The target is an EfeO-type cupredoxin-like domain-containing protein from an unclassified Methylocystis.

Target sequence: MIFGTKLSLRAYVLAALAASTPLSAEDVAEVSIQNSAFEPADVNVKSGTRVLFHNKDQVPHSIVGETGGREIFRSPDQVGEEETYAVVLSNIGEVNYYCGVHPGMKGKISVSK

Starting minibinder sequence: QLPFDLTIRVEPDQVEFQIRPRGRRETVANVIPVERSPASGGRYDEAAFERVRRALLERESENLSEETRERILDRIFAEMRRRQ

Modelled complex:
């Protein structure tokens, strides 16, 4: 009984895991917005990674991303308490970002292959 | 009418679109490089449209139906054609 049960369960579990486990191709890099700061301020991600900004402050913030002084993305003007803004970047390079209303709230996203 | 809010911004070398499903507290943006081709008279080529389509199809975490994704694509493609 034990051999038959272990063998059948093991074979089924291996097949089920192989069939039901998606490769974790979704990479998510989380940036918390807290105390009027981005934490971490600098992130390194691969192309296609979801960069998720989560506002933990009670006041709203925004996220504006630029490369070479050119804006490449802009969140809604007010990302409120417990709201999120995510961006998926495909271009290799660096993006400097900041909050549109709070001086000194800034960081950098480095996108690699 | 549609079950989402959609913002589209098209520039010569970039398409940005943002989706917020109605009733959700999450906005997700994709920033996709595209190129206009001199061989196409300064219009976007098929590779540009394909990159946008692939980006939208890979948004499995949005839990969007195939019908909704097609409607979003139609709107993005119409804007790309209008702006080229």
């Amino acid at each position: 009984m034990i051999f038959g049960t272990k063998l059948s369960l093991r074979a089924y579990v291996l097949a089920a895991l192989a069939a039901s486990t998606p490769l974790s191709a979704e990479d998510v890099a989380e940036v918390s917005i807290q105390n009027s700061a981005f934490e971490p301020a600098d992130v390194n991600v691969k192309s296609g990674t979801r960069v998720l900004f989560h506002n933990k402050d009670q006041v709203p913030h925004s996220i504006v991303g630029e490369t070479g002084g050119r804006e490449i993305f802009r969140s809604p003007d007010q990302v409120g308490e417990e709201e999120t803004y995510a961006v998926v970047l495909s271009n290799i390079g660096e993006v400097n970002y900041y909050c549109g209303v709070h001086p000194g709230m800034k960081g950098k996203i480095s996108v690699s292959k | 009418q549609l079950p989402f809010d959609l913002t589209i911004r098209v520039e010569p070398d970039q398409v940005e679109f943002q989706i917020r499903p109605r009733g959700r507290r999450e906005t997700v943006a994709n920033v996709i490089p595209v190129e206009r081709s001199p061989a196409s008279g300064g219009r976007y080529d098929e590779a540009a449209f394909e990159r946008v389509r692939r980006a939208l199809l890979e948004r499995e975490s949005e839990n969007l139906s195939e019908e909704t994704r097609e409607r979003i694509l139609d709107r993005i493609f119409a804007e790309m054609r209008r702006r080229q």

All structures and binding outcomes described here are computational predictions, and none has been measured.

## Round 1: E16D

E16D shortened the binder's Glu16, which rested against target Phe73 from strand 2. Predicted binding was weaker than for the starting design, which remained the current lead. Asp16 only grazed target Ile72 and Phe73, although binder Gln18 gained a hydrogen bond to target Tyr85. The shorter side chain probably covered this hydrophobic patch less well.

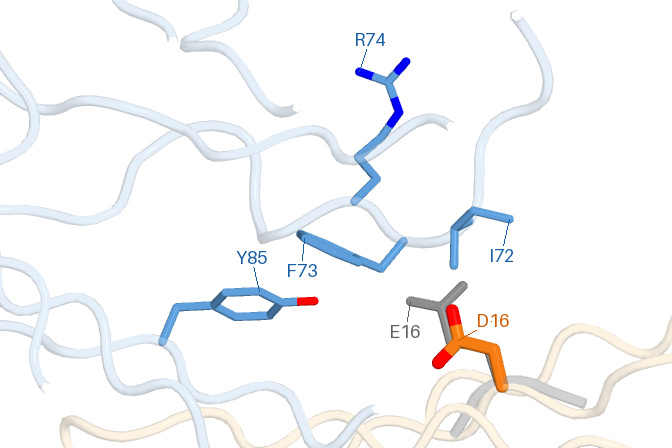
E16D, with the old side chain gray, the new one orange, and target Ile72, Phe73, Arg74 and Tyr85 blue. Only one of the repeated predictions is pictured each time, with dashes for its possible hydrogen bonds; a bond that most other predictions lack is treated as absent in the text.

## Round 2: E11G + D13S + E26R + S61P

Binder loop residues Asp13 and Glu26 formed salt bridges with target Arg70 and Arg50, respectively. Binder Glu11 brushed that Arg70, and Ser61 in helix 1 hydrogen-bonded to that Arg50. E11G + D13S + E26R + S61P was strongly disfavored by the calculation, and no reliable complex emerged. Lost charge pairs and a proline within a helix are both plausible causes.

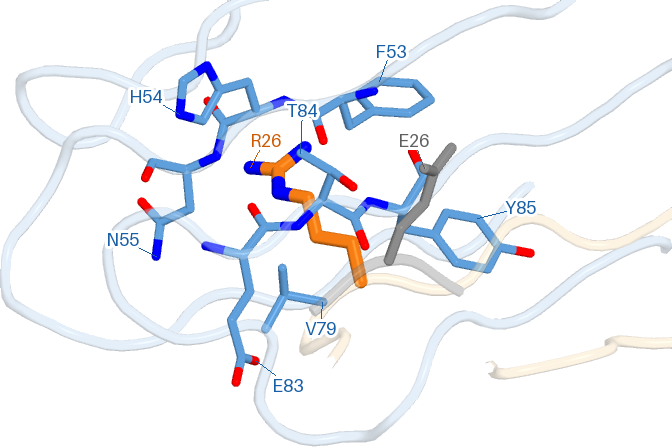
E26R laid onto the earlier pose, near target Glu83, Thr84 and Tyr85.

## Round 3: E16Y + R25P + V31P + R69A

Binder Glu16 and Val31 both touched target Phe73, and the backbones of binder Arg25 and Val31 paired with target Thr84 and Val88. Arg69, in binder helix 2, had no steady contact. Mutating all four brought a large predicted loss, and the binder could not be placed with confidence. Proline lacks an amide hydrogen and may have disrupted the strand pairing.

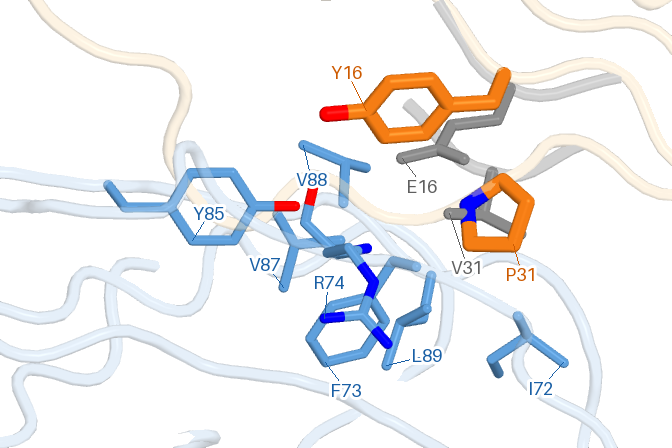
V31P and E16Y laid onto the earlier pose, with target Phe73, Val88 and Leu89.

## Round 4: D13Q + R25Q + T27L + V31W

On binder strand 3, Thr27 lay against target Pro76 and Tyr85, and Val31 against target Phe73 and Leu89. Binder loop residues Asp13 and Arg25 met target Arg70 and Glu83. The mutations were predicted to be very harmful and left the binding mode uncertain. Tryptophan may have been too bulky beside the paired strands, though its effect was not isolated.

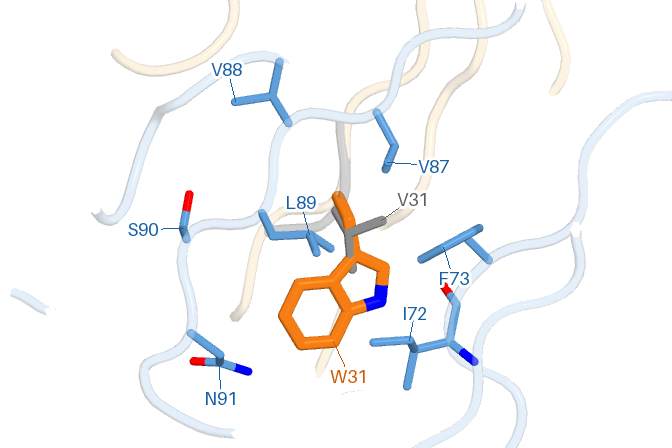
V31W laid onto the earlier pose, among target Ile72, Phe73 and Leu89.

## Round 5: E16Q + E26P + E60A + E62M

This round removed four binder glutamates: Glu16 beside target Phe73, Glu60 with no lasting contact, and Glu26 and Glu62, both salt-bridged to target Arg50. Predicted binding was much weaker, with no dependable pose. As in round 2, stripping partners from that arginine may have contributed.

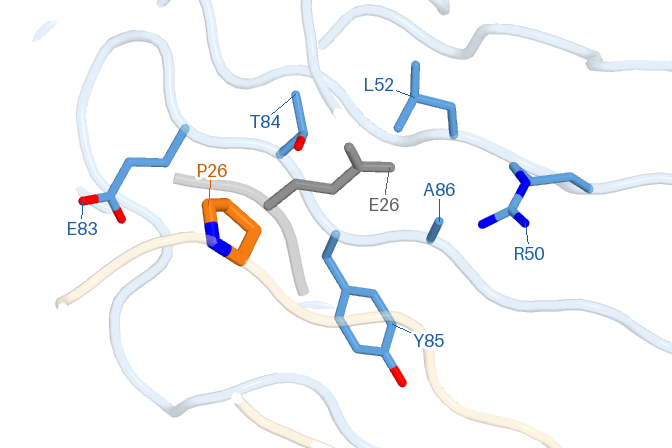
E26P, with target Arg50, Thr84 and Ala86.

## Round 6: A29V + S61R

Ala29 in binder strand 3 touched target Tyr85 and Val87 while its backbone paired with target Ala86 and Val88. Binder Ser61 hydrogen-bonded to target Arg50. A29V + S61R was predicted to diminish binding. The binder adopted a different pose, in which Val29 touched target Leu89 but lost the Ala86 pairing, and Arg61 found no stable partner. Crowding by valine or repulsion between the arginines could explain this.

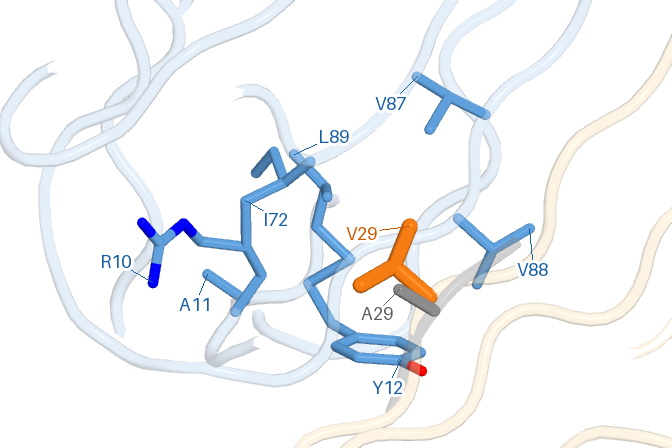
A29V, with the old binder laid onto the new pose near target Val87, Val88 and Leu89.

## Round 7: R20M + V31A

Arg20 in binder strand 2 formed a salt bridge with target Glu83, and binder Val31 nestled against target Phe73 and Leu89. The calculation strongly disfavored R20M + V31A and gave no trustworthy arrangement of the chains. Losing a charge pair and hydrophobic bulk together was probably too costly.

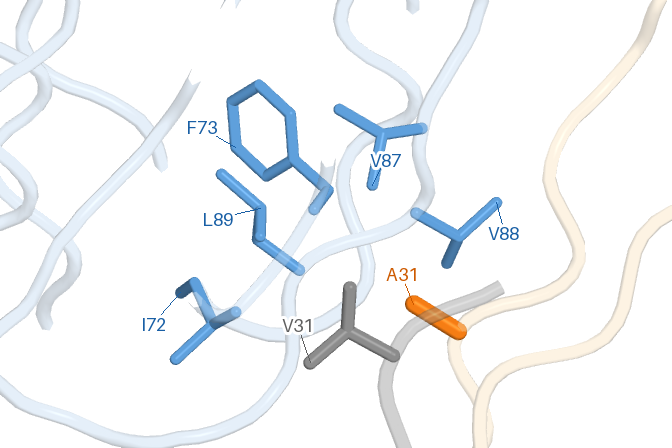
V31A, with target Ile72, Phe73 and Leu89.

## Round 8: A29G

A29G removed the binder methyl group that touched target Tyr85 and Val87. Predicted binding was stronger, and this variant became the current lead. Gly29 kept the backbone hydrogen bonds to target Ala86 and Val88, and binder Glu16 gained one to the backbone of target Arg74. Glycine usually destabilizes a strand, but here the missing side chain may have let the chains settle together more closely.

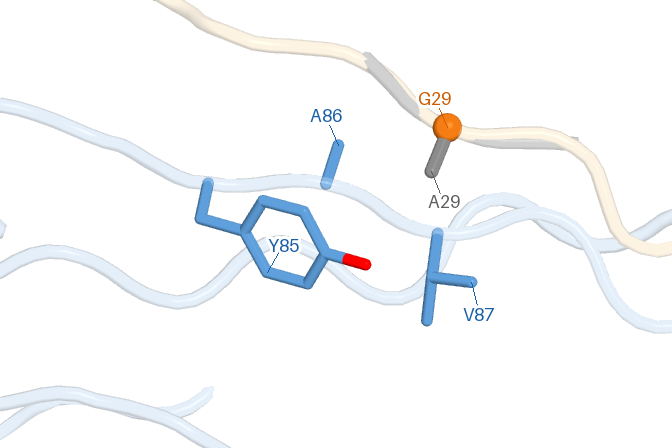
A29G, opposite target Tyr85, Ala86 and Val87.

## Round 9: E11F

E11F placed an aromatic ring in binder strand 1, where Glu11 had only skimmed target Arg70. The result was a large predicted loss. Phe11 made equally little contact. Binder Asn30 now touched target Val88, but binder Glu16 lost its bond to target Arg74, and binder Arg20 its salt bridge to target Glu83. The cost may have been indirect, since the local contacts do not explain it.

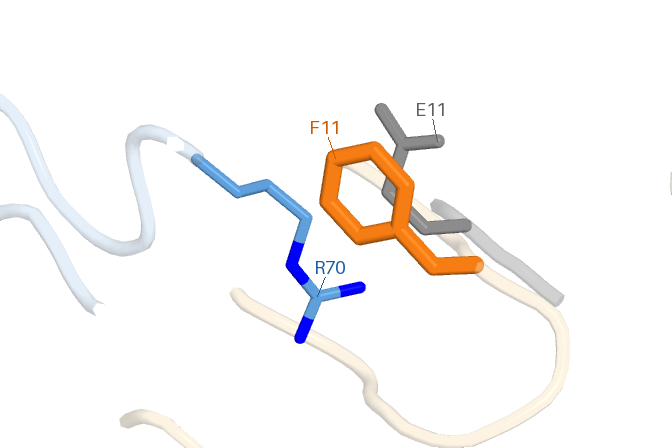
E11F, beside target Arg70.

## Round 10: Q14M

Q14M replaced Gln14 in binder strand 2, which lay against target Ile72 and hydrogen-bonded to its backbone. The mutation was predicted to be harmless but offered no gain, so it was not kept. Met14 retained the packing, while binder Arg9 gained hydrogen bonds to the backbone of target Glu71 and Ile72, perhaps offsetting the lost one.

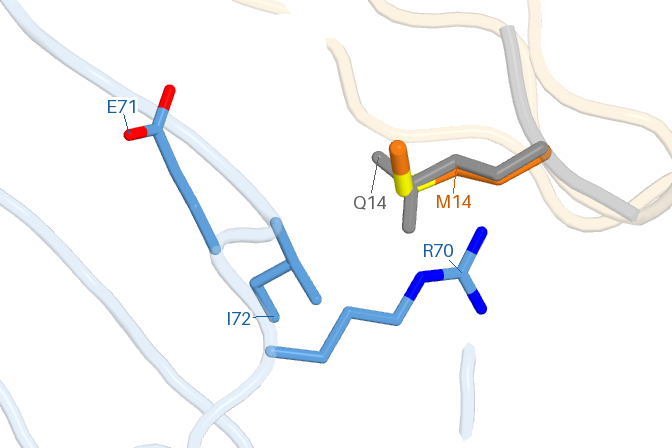
Q14M, with target Arg70, Glu71 and Ile72.

## Round 11: R9Q + V28E + G29L + P33Q

Binder Arg9 formed a salt bridge with target Glu71. Along binder strand 3, Val28 grazed target Arg50 and Ala86, Gly29 paired with the target backbone, and Pro33 touched target Ser90 and Asn91. Replacing them was predicted to diminish binding sharply, and no credible pose was found. Leucine at position 29 is a suspect, given rounds 6 and 8, but any of the four could have contributed.

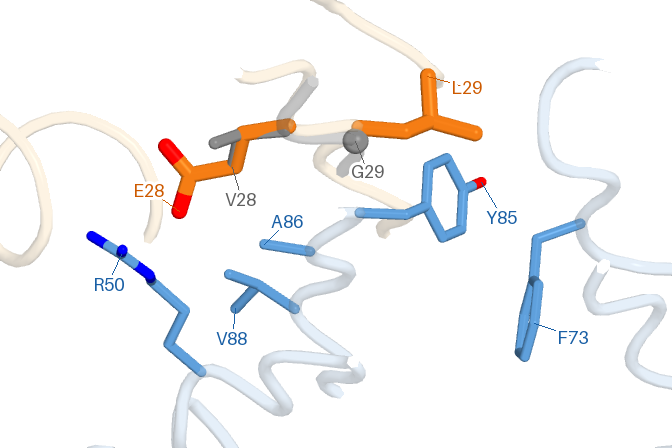
G29L and V28E, with target Arg50, Tyr85, Ala86 and Val88.

## Round 12: E11F + E16F + N30H + R59H

Binder Glu11 and Asn30 lightly touched target Arg70 and Val88, respectively, and binder Glu16 contacted target Phe73 and the Arg74 backbone. Arg59 in binder helix 1 sat near the like charge of target Arg50. The combination was favored by the calculation, and all four mutations joined A29G in the current lead.

In a shifted pose, Phe16 lay against target Phe73 and His30 against target Val88. His59 touched target Gly48 and Val88, and its backbone hydrogen-bonded to target Arg50, while Phe11 still made little contact. Binder Gln14 and Gln18 gained hydrogen bonds, although the binder lost its Arg20 salt bridge and its backbone pairing with target Thr84. Better hydrophobic coverage and relief of repulsion are likely reasons, but no single mutation can be credited.

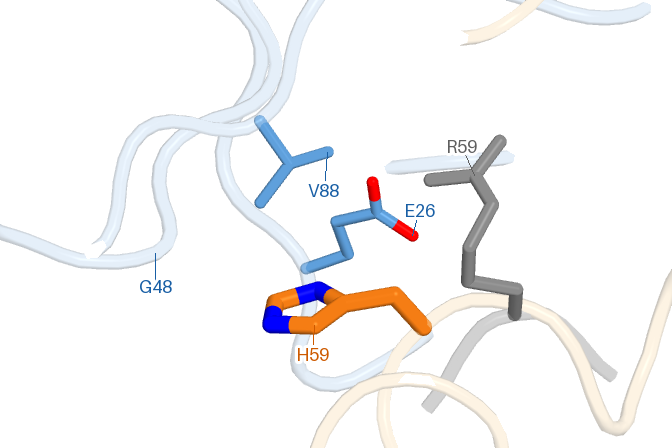
R59H, with the old binder laid onto the new pose near target Glu26, Gly48 and Val88.

## Round 13: Q18D + R25F + E26R + I32V

Binder Gln18 hydrogen-bonded to target Tyr85 and the Arg74 backbone, and binder Arg25 formed a salt bridge with target Glu83. Binder Glu26 and Ile32 made only marginal contacts. Predicted binding was far weaker with these mutations. The pose moved, Asp18 scarcely reached target Arg74, and Phe25 touched target Glu83 without pairing its charge. Binder Gln14 also lost hydrogen bonds, suggesting that a thinner polar network was responsible.

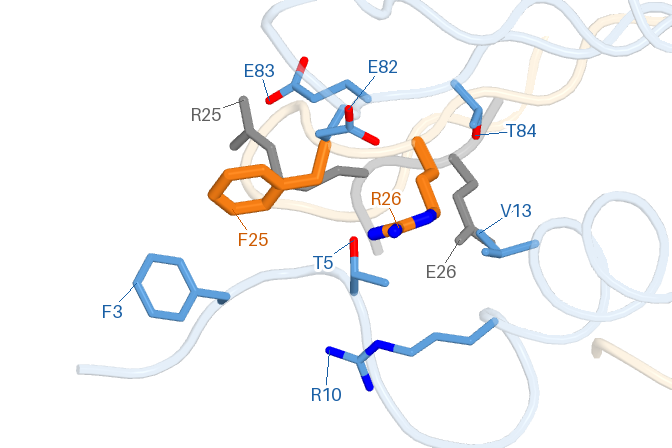
R25F and E26R, with target Arg10, Glu82, Glu83 and Thr84.

## Round 14: R9Q + F16S + R25Q + H30N

Binder Arg9 and Arg25 paired with target Glu71 and Glu83, while binder Phe16 and His30 covered target Phe73 and Val88. Changing all four was heavily disfavored by the calculation. In the altered pose, Ser16 hydrogen-bonded to the backbone of target Ile72, and the other new residues made only glancing contacts. Small or neutral polar groups apparently could not replace the packing and salt bridges together.

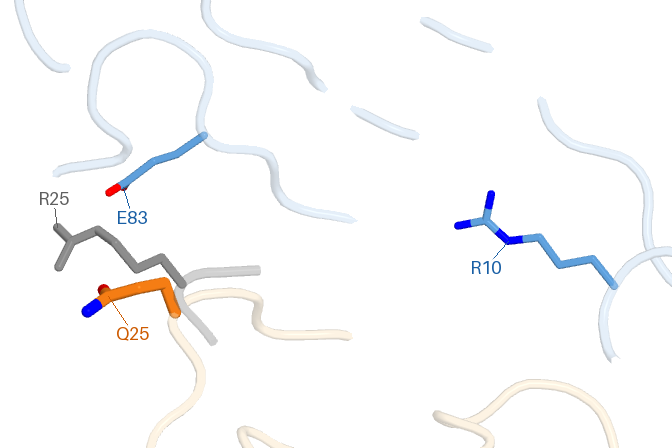
R25Q, with target Arg10 and Glu83.

## Round 15: Q14M + N63R

Binder Gln14 now hydrogen-bonded to target Arg70, Asn91 and the Ile72 backbone, and Asn63 in binder helix 1 brushed target Arg50. Q14M + N63R was predicted to boost binding and became the current lead. With the pose shifted, Met14 lay along target Arg70 and Ile72, and binder Glu26 hydrogen-bonded to target Thr84. Arg63 had no persistent contact. Methionine, neutral in round 10, may have fitted better with binder Phe11 and Phe16 nearby, though an indirect role for Arg63 cannot be excluded.

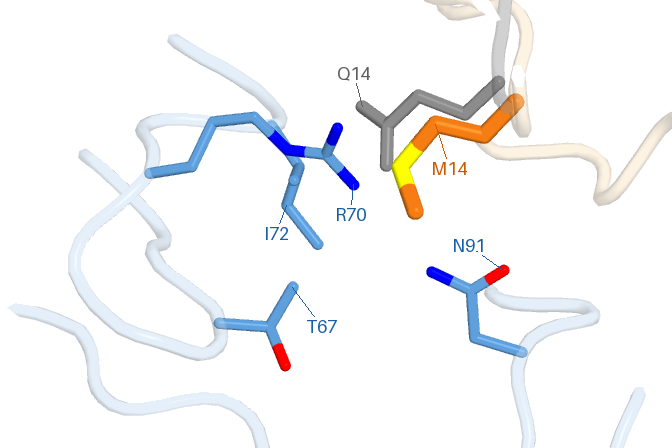
Q14M, among target Thr67, Arg70, Ile72 and Asn91.

## Round 16: F11E + F16E + V31I + R63H

Binder Phe11, Phe16 and Val31 all converged on target Ile72, with the latter two also on target Phe73. Binder Arg63 had no fixed partner. Mutating these produced a large predicted loss. Glu11 formed a salt bridge with target Arg70 and Ile31 kept the side-chain packing, but Glu16 and His63 made only faint contacts. Position 31 lost its backbone bond to target Ser90, and binder Met14 left target Ile72. The new charge pair probably could not compensate for a dismantled hydrophobic cluster.

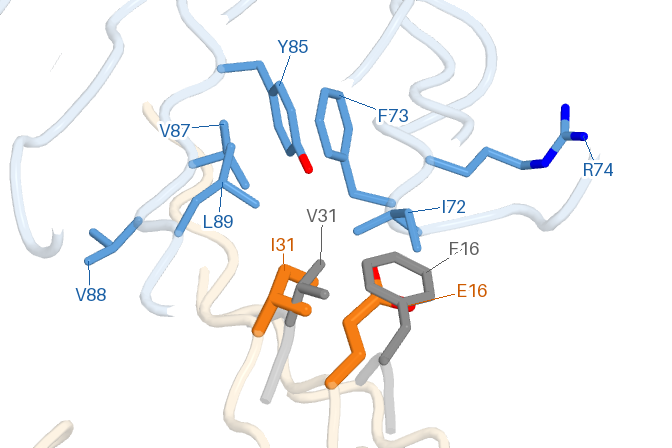
V31I and F16E, with target Ile72, Phe73, Tyr85 and Leu89.

## Round 17: R9Y + E26T + H59Y + E62I

Binder Arg9 paired with target Glu71, binder Glu26 bonded to target Thr84, and binder His59 met target Arg50 and Val88. Binder Glu62 no longer had a steady contact. The set was predicted to be harmful. Tyr9 hydrogen-bonded to target Glu71, and Tyr59 touched the target's Glu26 and Val88 but lost the Arg50 bond. Thr26 hardly reached target Thr84, Ile62 stayed unengaged, and binder Val31 slipped off target Ile72. The added aromatic packing seemingly did not repay these losses.

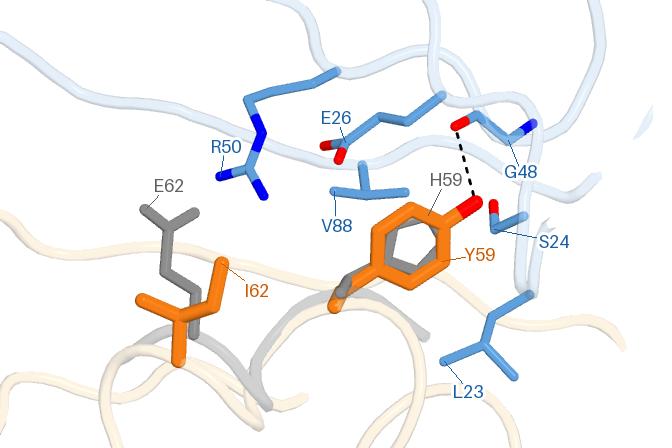
H59Y and E62I, with target Glu26, Gly48, Arg50 and Val88.

## Round 18: M14Q + H30Y

Binder Met14 rested on target Arg70 and Ile72, and binder His30 on target Val88. M14Q + H30Y left predicted binding essentially unchanged, and the current lead stood. Gln14 kept the contact with target Ile72 and hydrogen-bonded to target Arg70, while Tyr30 covered target Val88. Both positions may be tolerant, unless opposing effects cancelled.

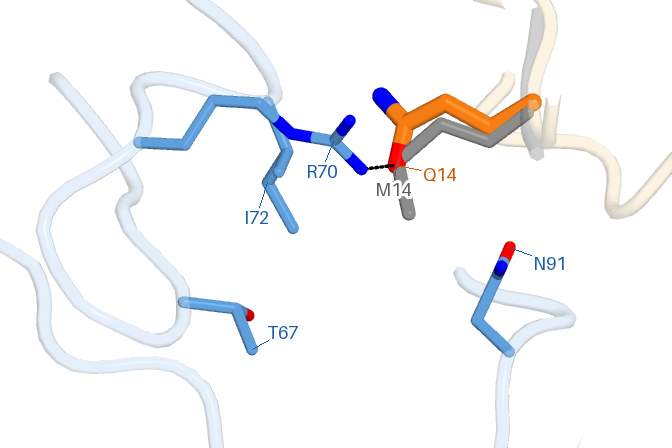
M14Q, with target Thr67, Arg70, Ile72 and Asn91.

## What the predictions favor

The best design came from round 15 and carried E11F + Q14M + E16F + A29G + N30H + R59H + N63R. Its interface was confidently modelled, and its predicted binding was far stronger than that of the starting design.

Final sequence: QLPFDLTIRVFPDMVFFQIRPRGRRETVGHVIPVERSPASGGRYDEAAFERVRRALLEHESERLSEETRERILDRIFAEMRRRQ

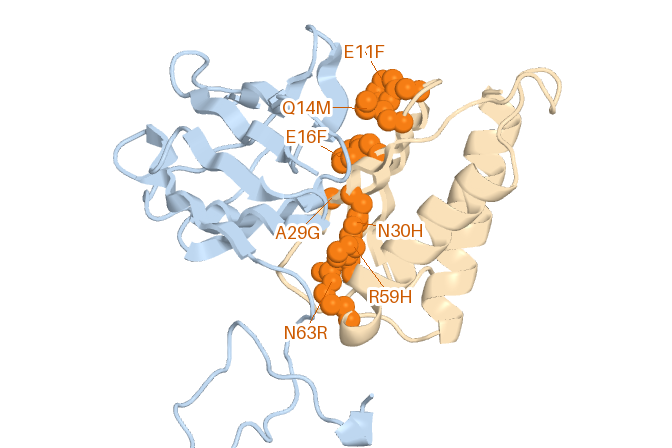
The final complex, with the target pale blue, the binder pale orange, and side chains that differ from the start as orange spheres.

The predictions favor a binder whose strand 3 pairs with the backbone of target Ala86, Val88 and Ser90 through binder Thr27, Gly29 and Val31. Glycine at position 29 was the only gain traced to a single mutation. Beside this strand, they favor hydrophobic cover for target Ile72 and Phe73 from binder Phe11, Met14, Phe16 and Val31. Glutamine also served at position 14, and Phe11 was strongly disfavored when introduced alone.

Around that core, the favored design placed binder His30 and His59 against target Val88. It kept binder Arg9 and Asp13 opposite target Glu71 and Arg70, and binder Gln18 within reach of target Arg74 and Tyr85.

The calculations argue against shortening position 16 to aspartate. With less certainty, because these mutations came in groups, they also argue against bulk at position 29, replacing Val31, adding prolines along the pairing segment, and putting arginine at binder positions 59 or 61 near target Arg50.